Side-chain replacements in a minibinder against a Bacillota protein

The target, a predicted transcriptional regulator from Bacillota: MKYDLTKKITKGARRTLDAFFNSMLELLSNKSFEEITVNELCQQSNYPRATFYNYFDDKYDLLNYCWYSLAQQIHLEEYRDLDSEESLYIFFDRMYDLIAAHQDTIQHILKFNSGENLLLSYFRIYMNTQMQEIFHQCSCRERYKIPYEIIAEHYCNTILLILEWSFLKKNGCSKVQAHEYLKYLLKSL

The starting minibinder, 64 residues long: MLEEAKRIAKKAIKSGKPEDLKEGANQVMQIVKDNPKASSPTIHIVKTHFYRLKRLALEALAAQ

Folding the sequences together gives this model.
Amino acid sequence: MKYDLTKKITKGARRTLDAFFNSMLELLSNKSFEEITVNELCQQSNYPRATFYNYFDDKYDLLNYCWYSLAQQIHLEEYRDLDSEESLYIFFDRMYDLIAAHQDTIQHILKFNSGENLLLSYFRIYMNTQMQEIFHQCSCRERYKIPYEIIAEHYCNTILLILEWSFLKKNGCSKVQAHEYLKYLLKSL
Amino acid sequence: MLEEAKRIAKKAIKSGKPEDLKEGANQVMQIVKDNPKASSPTIHIVKTHFYRLKRLALEALAAQ
């Protein structure tokens, strides 16, 4: 990412970042991520290409910024300092609530971005990376009889399975049921 | 952190080989692991190099 997020963000930069974020979500609701171009992102946001390239190298950098921005809304950075088991359920509950609040938008996005789509592949990489960091920092890391990387991937895949069941199946489940399903599937660890 | 991640990414991209791109991604993620108290914005910027290298590795494999 070209923009220096380590510095205090000006009002003008915030407005520009938010415009590109919203333009990505709007375009994802109408077409696959593969089909989205930088030109379309600029047209949708009403900013020139030169402005886009002041902030991002490409659409993938913008996508990573979108993941980062959503992770900030659920305070994902807090989980690096917590016990991984308790942190996992707090993380799941916050993700569930975020998805529920944006369910219509997410359903439209998944209409054009499902199956072996690149968007879902990059989302899975992002989520697995976050889970790897949580289990790497966890004080219980040494208690597992198998590499913690495998445990982290198992937890990530199970969370994503339960979220998909809750929101993409027509007769999904409540947050309480989703939490209980997650506990049942993970209790063997 | 930021300059090391950028240097690793540059070297791996210049090679373009899937194995070098994967190794570069692993080295960038090791920087994240070695700096658990770095700020969230700093970690994000470093991780953008990791995601770019992972993507380029997948694309290089698909082109074979």

The site was mostly helical. The binder's third helix lay across target Asn64, Tyr68, Ile125, Tyr126 and Thr129, and reached the target's N-terminal loop around Leu5 and its acidic Asp58 and Glu133. The binder's second helix met target Thr129, Glu133, His136 and Tyr148.

All the structures and binding outcomes here were computed, and none was measured. Each variant was made from the best design so far, which I call the template, and every replacement was on the binder.

Lys33Leu changed a helix 2 lysine that rested against target His136 and hydrogen-bonded to target Tyr148. When assessed, the variant was predicted to bind far less strongly than the template. The binder took a different pose, with Leu33 against target Ile146. A leucine side chain cannot hydrogen-bond, so losing the link to Tyr148 may have let the binder shift.

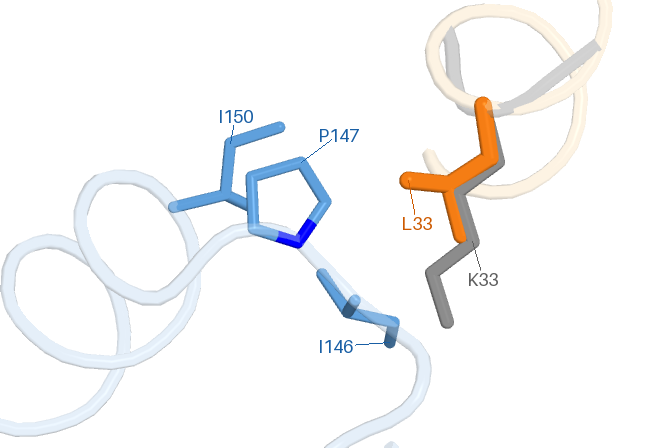
Lys33Leu near target Ile146, Pro147 and Ile150, with the old binder laid onto the new pose, the old side chain gray, the new one orange and target residues blue. Each close-up shows one of several predicted models, with close polar atoms joined by dashes; the text counts only contacts that most of the models share.

His44Ile, Lys47Tyr and Thr48Val came together in helix 3. His44 had nestled among target Leu5, Asn64 and Tyr68, Lys47 had hydrogen-bonded to target Gln130 and paired with target Glu133, and Thr48 had hydrogen-bonded to the backbone of target Met1. Predicted affinity was far lower than the template's. The binder could not be placed reliably. Stripping out those polar interactions was a plausible cause, though no single replacement could be blamed.

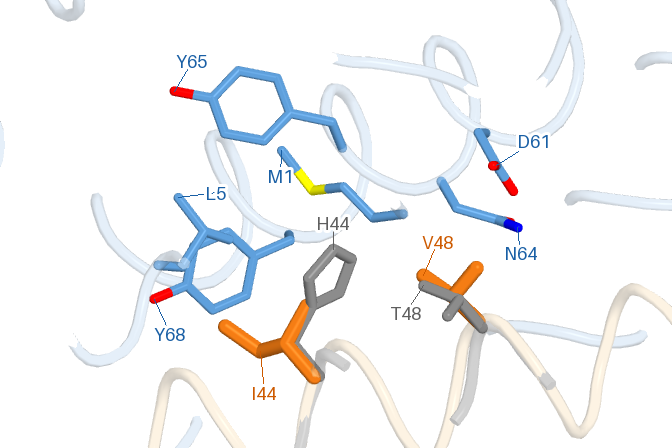
His44Ile and Thr48Val, laid onto the template's pose, near target Met1, Leu5, Asn64 and Tyr68.

Ile43Lys and Leu58Ala altered helix 3 residues that had no consistent contact with the target. With this pair in place, the prediction left the template as much the better binder. No dependable pose emerged, and the contacts did not explain the loss.

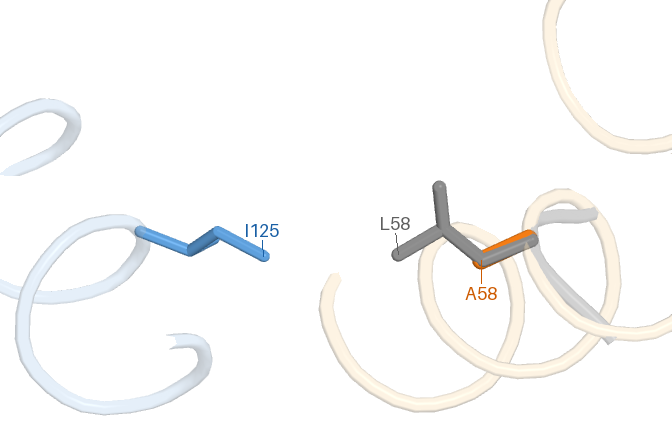
Leu58Ala, laid onto the template's pose, near target Ile125.

Tyr51Arg replaced the helix 3 ring that sat among target Asn64, Ile125, Tyr126 and Thr129. The computed call was far worse binding. The model settled on no clear arrangement, perhaps because a flexible, charged side chain suited this uncharged, partly hydrophobic patch poorly.

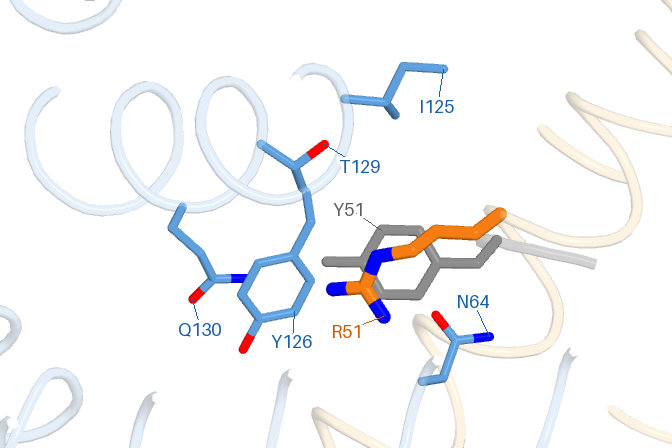
Tyr51Arg with target Asn64, Ile125, Tyr126, Thr129 and Gln130.

Lys33Leu was then paired with Ile43Lys, changing the lysine that met target His136 and Tyr148 and an isoleucine with no regular partner. Set against the template, the variant's predicted affinity came out far behind. The pose changed, putting Leu33 against target Ile146 and Ile150, while Lys43 found no lasting contact. This resembled Lys33Leu alone, suggesting that the leucine favored a neighboring hydrophobic patch.

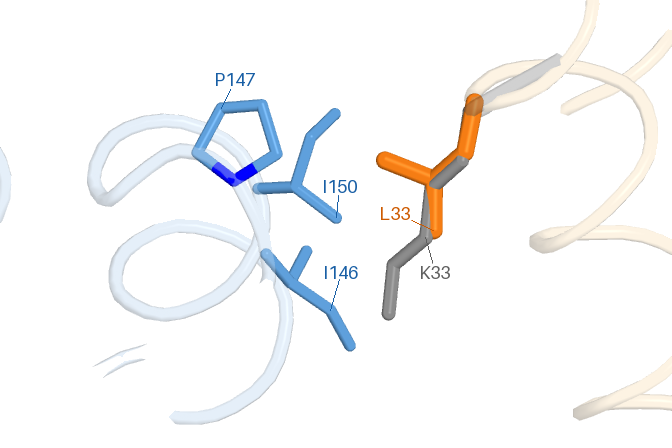
Lys33Leu near target Ile146, Pro147 and Ile150, with the old binder overlaid on the new pose.

Pro36Asp and Ile45Val changed a loop proline that grazed target Arg80 and Gln137 and a helix 3 isoleucine that leaned on target Leu5. Swapping them in gave a much weaker predicted binder. Its placement was uncertain. Losing proline may have loosened the loop, or valine may have been too short to reach Leu5.

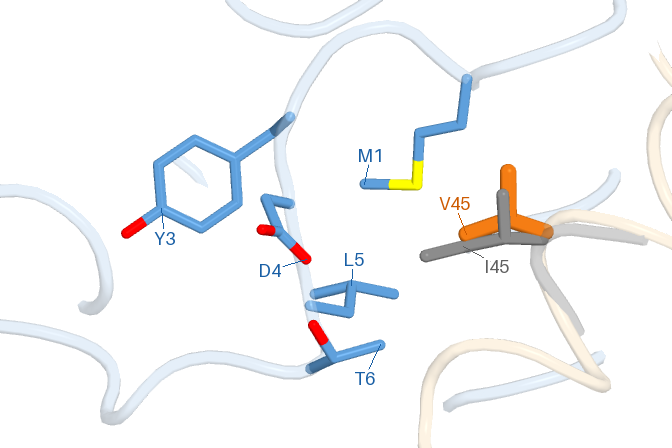
Ile45Val, laid onto the template's pose, beside target Met1, Asp4, Leu5 and Thr6.

Val32Asn was combined with Pro36Asp. Val32, in helix 2, had lain against target Glu133, while the proline only skimmed target Arg80 and Gln137. This variant was modelled as binding far less strongly than the template. It had no trustworthy pose. Pro36Asp was a suspect, being shared with the previous variant, but asparagine is polar and a poor helix former, so either replacement could have hurt.

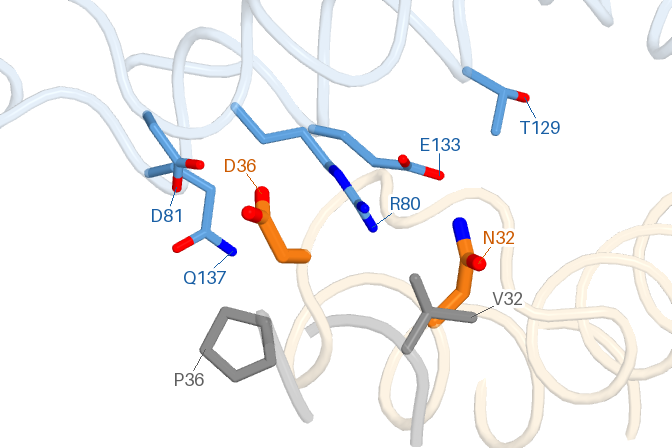
Pro36Asp and Val32Asn, laid onto the template's pose, near target Arg80, Glu133 and Gln137.

Arg55Leu replaced a helix 3 arginine that formed a salt bridge with target Asp58 and lay against target Tyr60 and Tyr122. Computed affinity was much lower than the template's. Leucine kept both tyrosine contacts but lost the bridge. Binder Thr48 gained packing and a backbone hydrogen bond with target Asn64, and binder Tyr51 reached target Tyr122, but binder Met29, Lys33 and Pro41 lost their packing on target Thr129, His136 and Leu5, respectively. The charge pair probably helped seat the whole binder.

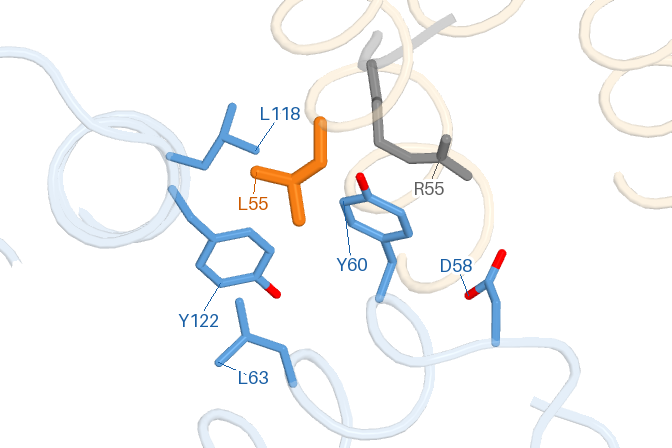
Arg55Leu with target Asp58, Tyr60 and Tyr122.

Pro36Ala and Tyr51Phe changed the loop proline near target Arg80 and Gln137 and removed the hydroxyl from the ring lying on target Asn64, Ile125, Tyr126 and Thr129. With both made, the template was expected to be the better binder by far. No reliable pose was found. The hydroxyl, the proline's stiffness or both may have mattered.

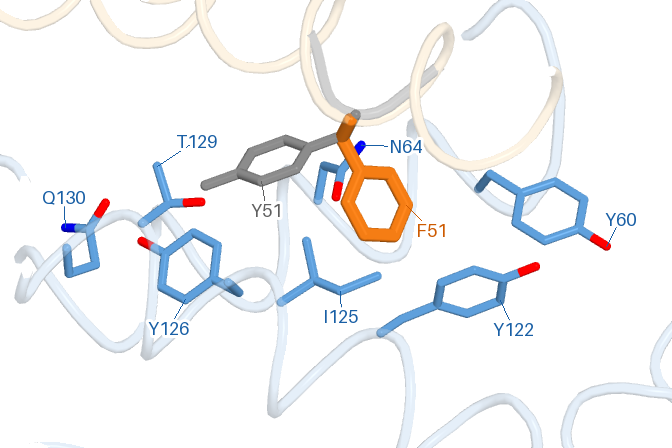
Tyr51Phe, laid onto the template's pose, among target Asn64, Ile125, Tyr126, Thr129 and Gln130.

Tyr51Ile, on its own, put a branched aliphatic side chain in place of that same ring. The predicted call on binding was far worse. Isoleucine still touched target Asn64, Ile125 and Tyr126, but not Thr129. Binder Ile45 and Lys47 lost their packing on target Leu5 and Glu133, and binder Thr48 lost its hydrogen bond to target Met1. Hydrophobicity alone apparently could not stand in for tyrosine's reach and shape.

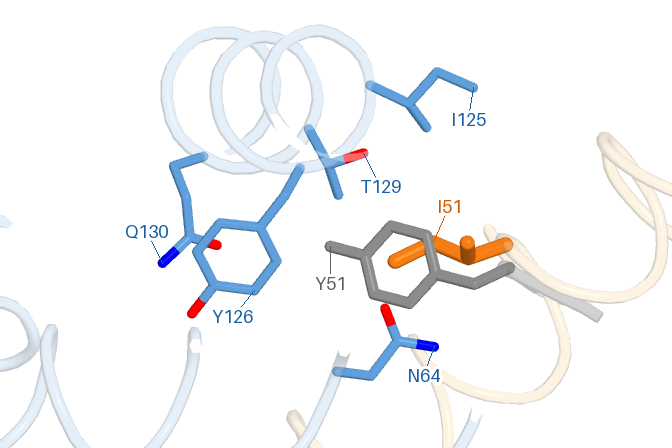
Tyr51Ile with target Asn64, Ile125, Tyr126 and Thr129.

Ala38Glu changed a loop alanine that just brushed target Arg80. Its modelled affinity came out far behind the template's. Although glutamate can pair with arginine, the binder had no well-defined placement, and the old glancing contact offered little explanation.

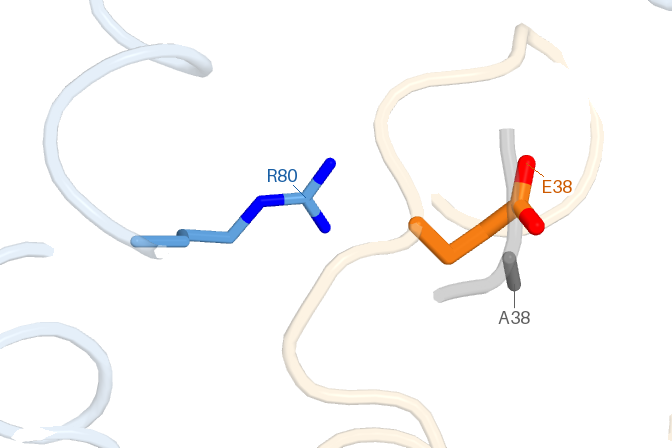
Ala38Glu, laid onto the template's pose, near target Arg80.

Ala38Leu and Tyr51Arg changed that alanine near target Arg80 along with the tyrosine on the target's Ile125 and Tyr126 patch. With these swapped in, the binder ended up far weaker in the prediction. The pose was again unresolved. Tyr51Arg had done the same alone, so little could be learned about the leucine.

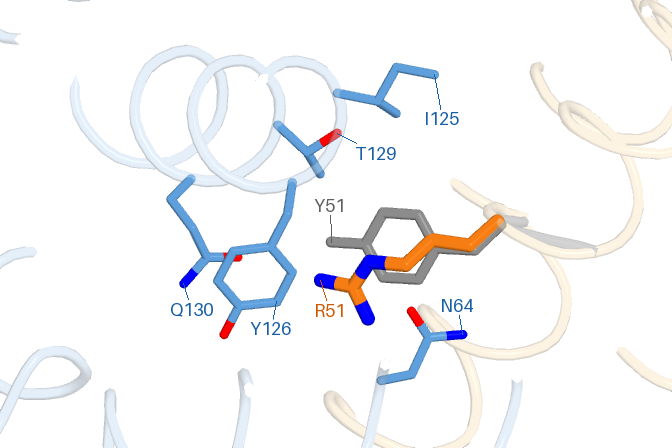
Tyr51Arg, laid onto the template's pose, among target Asn64, Ile125, Tyr126 and Thr129.

Ile43Lys was tried alone, at the helix 3 position where isoleucine made no sustained contact. The variant was predicted to bind more strongly than the template, and it became the new template. Lys43 lay against target Glu133 and formed a salt bridge with it. That apparently outweighed the like charge of nearby target Arg80 and the loss of packing by binder Ile45 on target Leu5 and binder Lys47 on Glu133. In hindsight, this pointed to Leu58Ala and Lys33Leu as the trouble in the earlier pairs containing Ile43Lys.

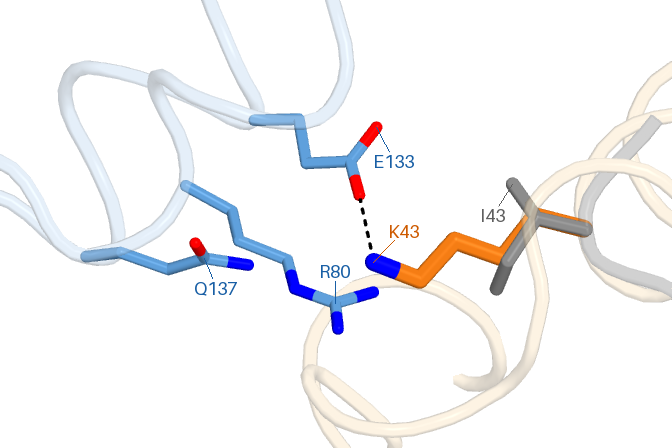
Ile43Lys with target Arg80, Glu133 and Gln137.

Met29Arg and Tyr51Val came next. Met29, in helix 2, had rested on target Thr129, and in this template Tyr51 added a hydrogen bond to target Gln130 to its usual packing. Predicted affinity was far lower than the template's. Arg29 only skimmed target Asn128, Thr129 and Gln132, while Val51 met target Asn64 and Tyr122 and gave up the ring's other partners. Binder Val32 gained packing on target Glu133 and binder Ser40 a hydrogen bond to target Gln72, but binder Phe50 left Thr129. Uncovering Thr129 may have been costly, with either replacement contributing.

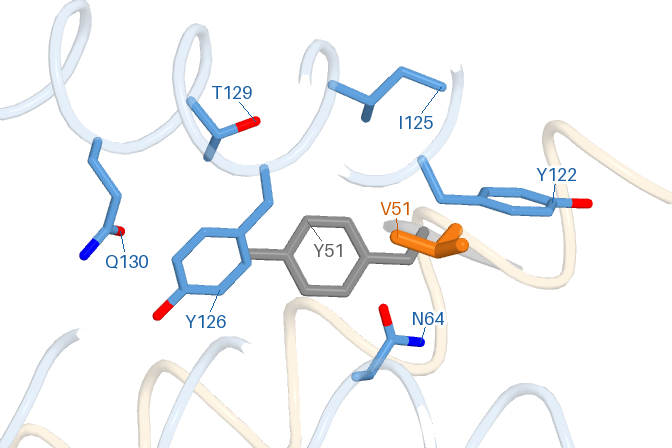
Tyr51Val with target Asn64, Tyr122, Tyr126, Thr129 and Gln130.

Ser40Lys lengthened a helix 3 serine that lightly touched target Tyr68, Gln72 and Glu77. Once it was made, the template stood as much the better predicted binder. The lysine lay against Glu77 without a salt bridge, while binder Lys43 and Lys47 lost packing on target Glu133 and Thr129, respectively. The extra bulk may have nudged the helix out of position.

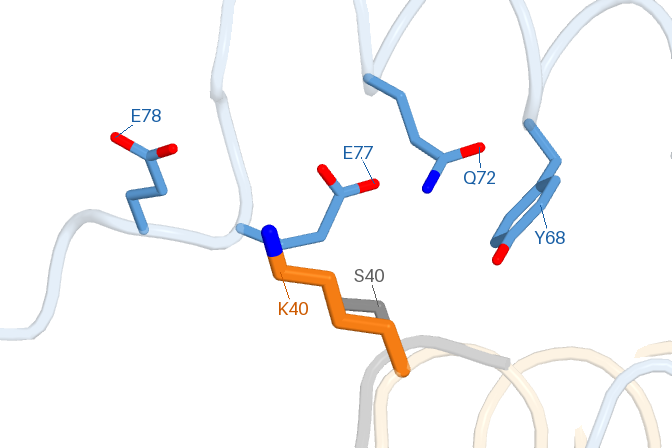
Ser40Lys with target Tyr68, Gln72, Glu77 and Glu78.

Val32Ile and Ile45Met changed residues that made only glancing contact in this template, the valine with target Glu133 and the isoleucine with target Asp4, Leu5 and Thr6. The variant's computed affinity came out ahead, and both replacements joined Lys43 in the template. Ile32 now packed against Glu133 and Met45 against target Met1 and Leu5, although binder Lys47 came close to the like-charged target Arg80. Extra reach probably closed small gaps, but neither replacement was tested alone.

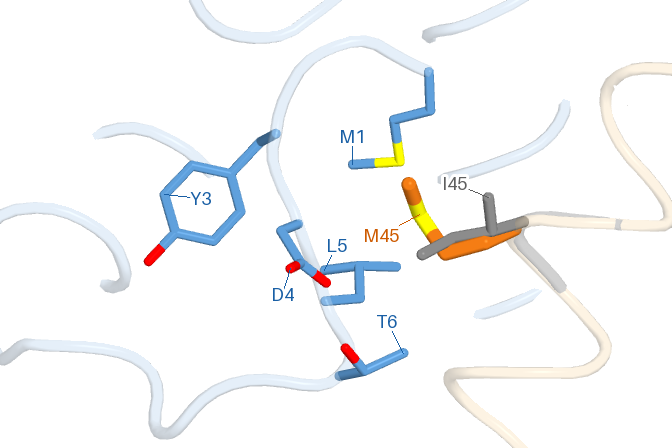
Ile45Met with target Met1, Asp4, Leu5 and Thr6.

Lys33His, Phe50Arg and Lys54Ile were made together. Lys33 had touched target His136 and hydrogen-bonded to target Tyr148, while in helix 3 Phe50 had rested on target Thr129 and Lys54 had hardly reached target Ile125. Swapping them in gave a stronger predicted binder, and all three were kept. His33 preserved the lysine's interactions and also packed against Tyr148, Arg50 both touched and hydrogen-bonded to Thr129, and Ile54 settled onto Ile125. Binder Met29 gained target Gln132 and Glu133, while binder Pro41 lost target Thr6. Each new side chain plausibly suited its partner, but the credit belonged to the set.

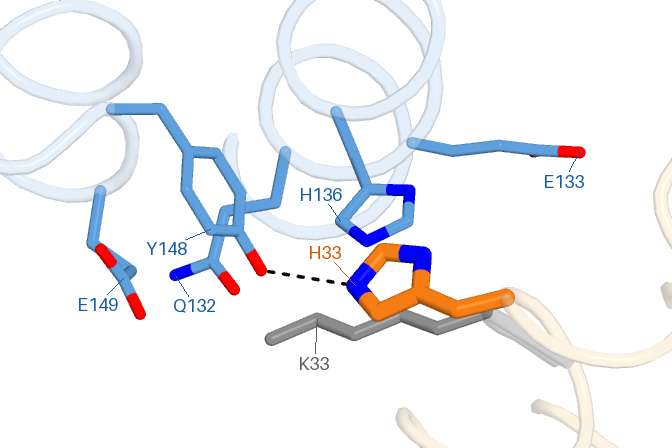
Lys33His with target Gln132, Glu133, His136 and Tyr148.

That variant was the best overall, carrying Val32Ile, Lys33His, Ile43Lys, Ile45Met, Phe50Arg and Lys54Ile. It was predicted to bind far better than the starting design, with a confidently modelled interface.

Its sequence: MLEEAKRIAKKAIKSGKPEDLKEGANQVMQIIHDNPKASSPTKHMVKTHRYRLIRLALEALAAQ

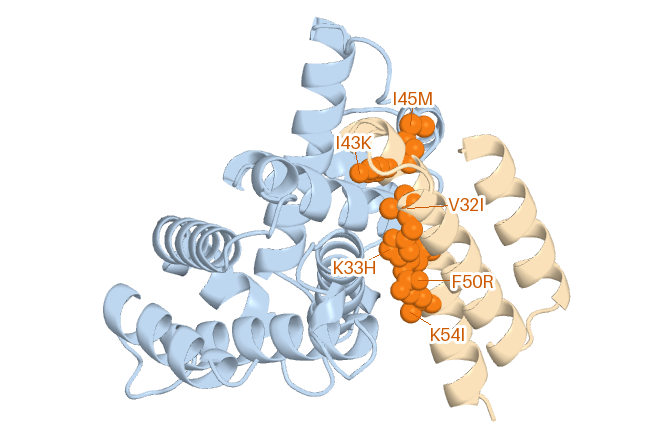
The whole final complex, with the target pale blue, the binder pale orange and the side chains that differ from the start as orange spheres.

For this target, the predictions favored an interface carried by binder helix 3, with tyrosine at position 51 lying on target Asn64, Tyr126 and Thr129 and hydrogen-bonding to target Gln130. They favored positive side chains placed to meet particular acids: binder Lys43 and Lys47 at target Glu133, and binder Arg55 at target Asp58. Binder Arg52 also paired with target Asp57 in the best design, though it was never varied. Position 33 did best with histidine or lysine, which could touch target His136 while hydrogen-bonding to target Tyr148.

The favored packing, supported only by combined replacements or the modelled pose, put binder Met29 and Ile32 against the target helix bearing Glu133, binder Pro41, His44 and Met45 around target Leu5, binder Arg50 on target Thr129, and binder Ile54 on target Ile125.

The predictions argued directly against leucine at binder positions 33 or 55, arginine or isoleucine at 51, glutamate at 38 and lysine at 40. More tentatively, they favored leaving binder Pro36, Leu58 and the polar set of His44, Lys47 and Thr48 alone.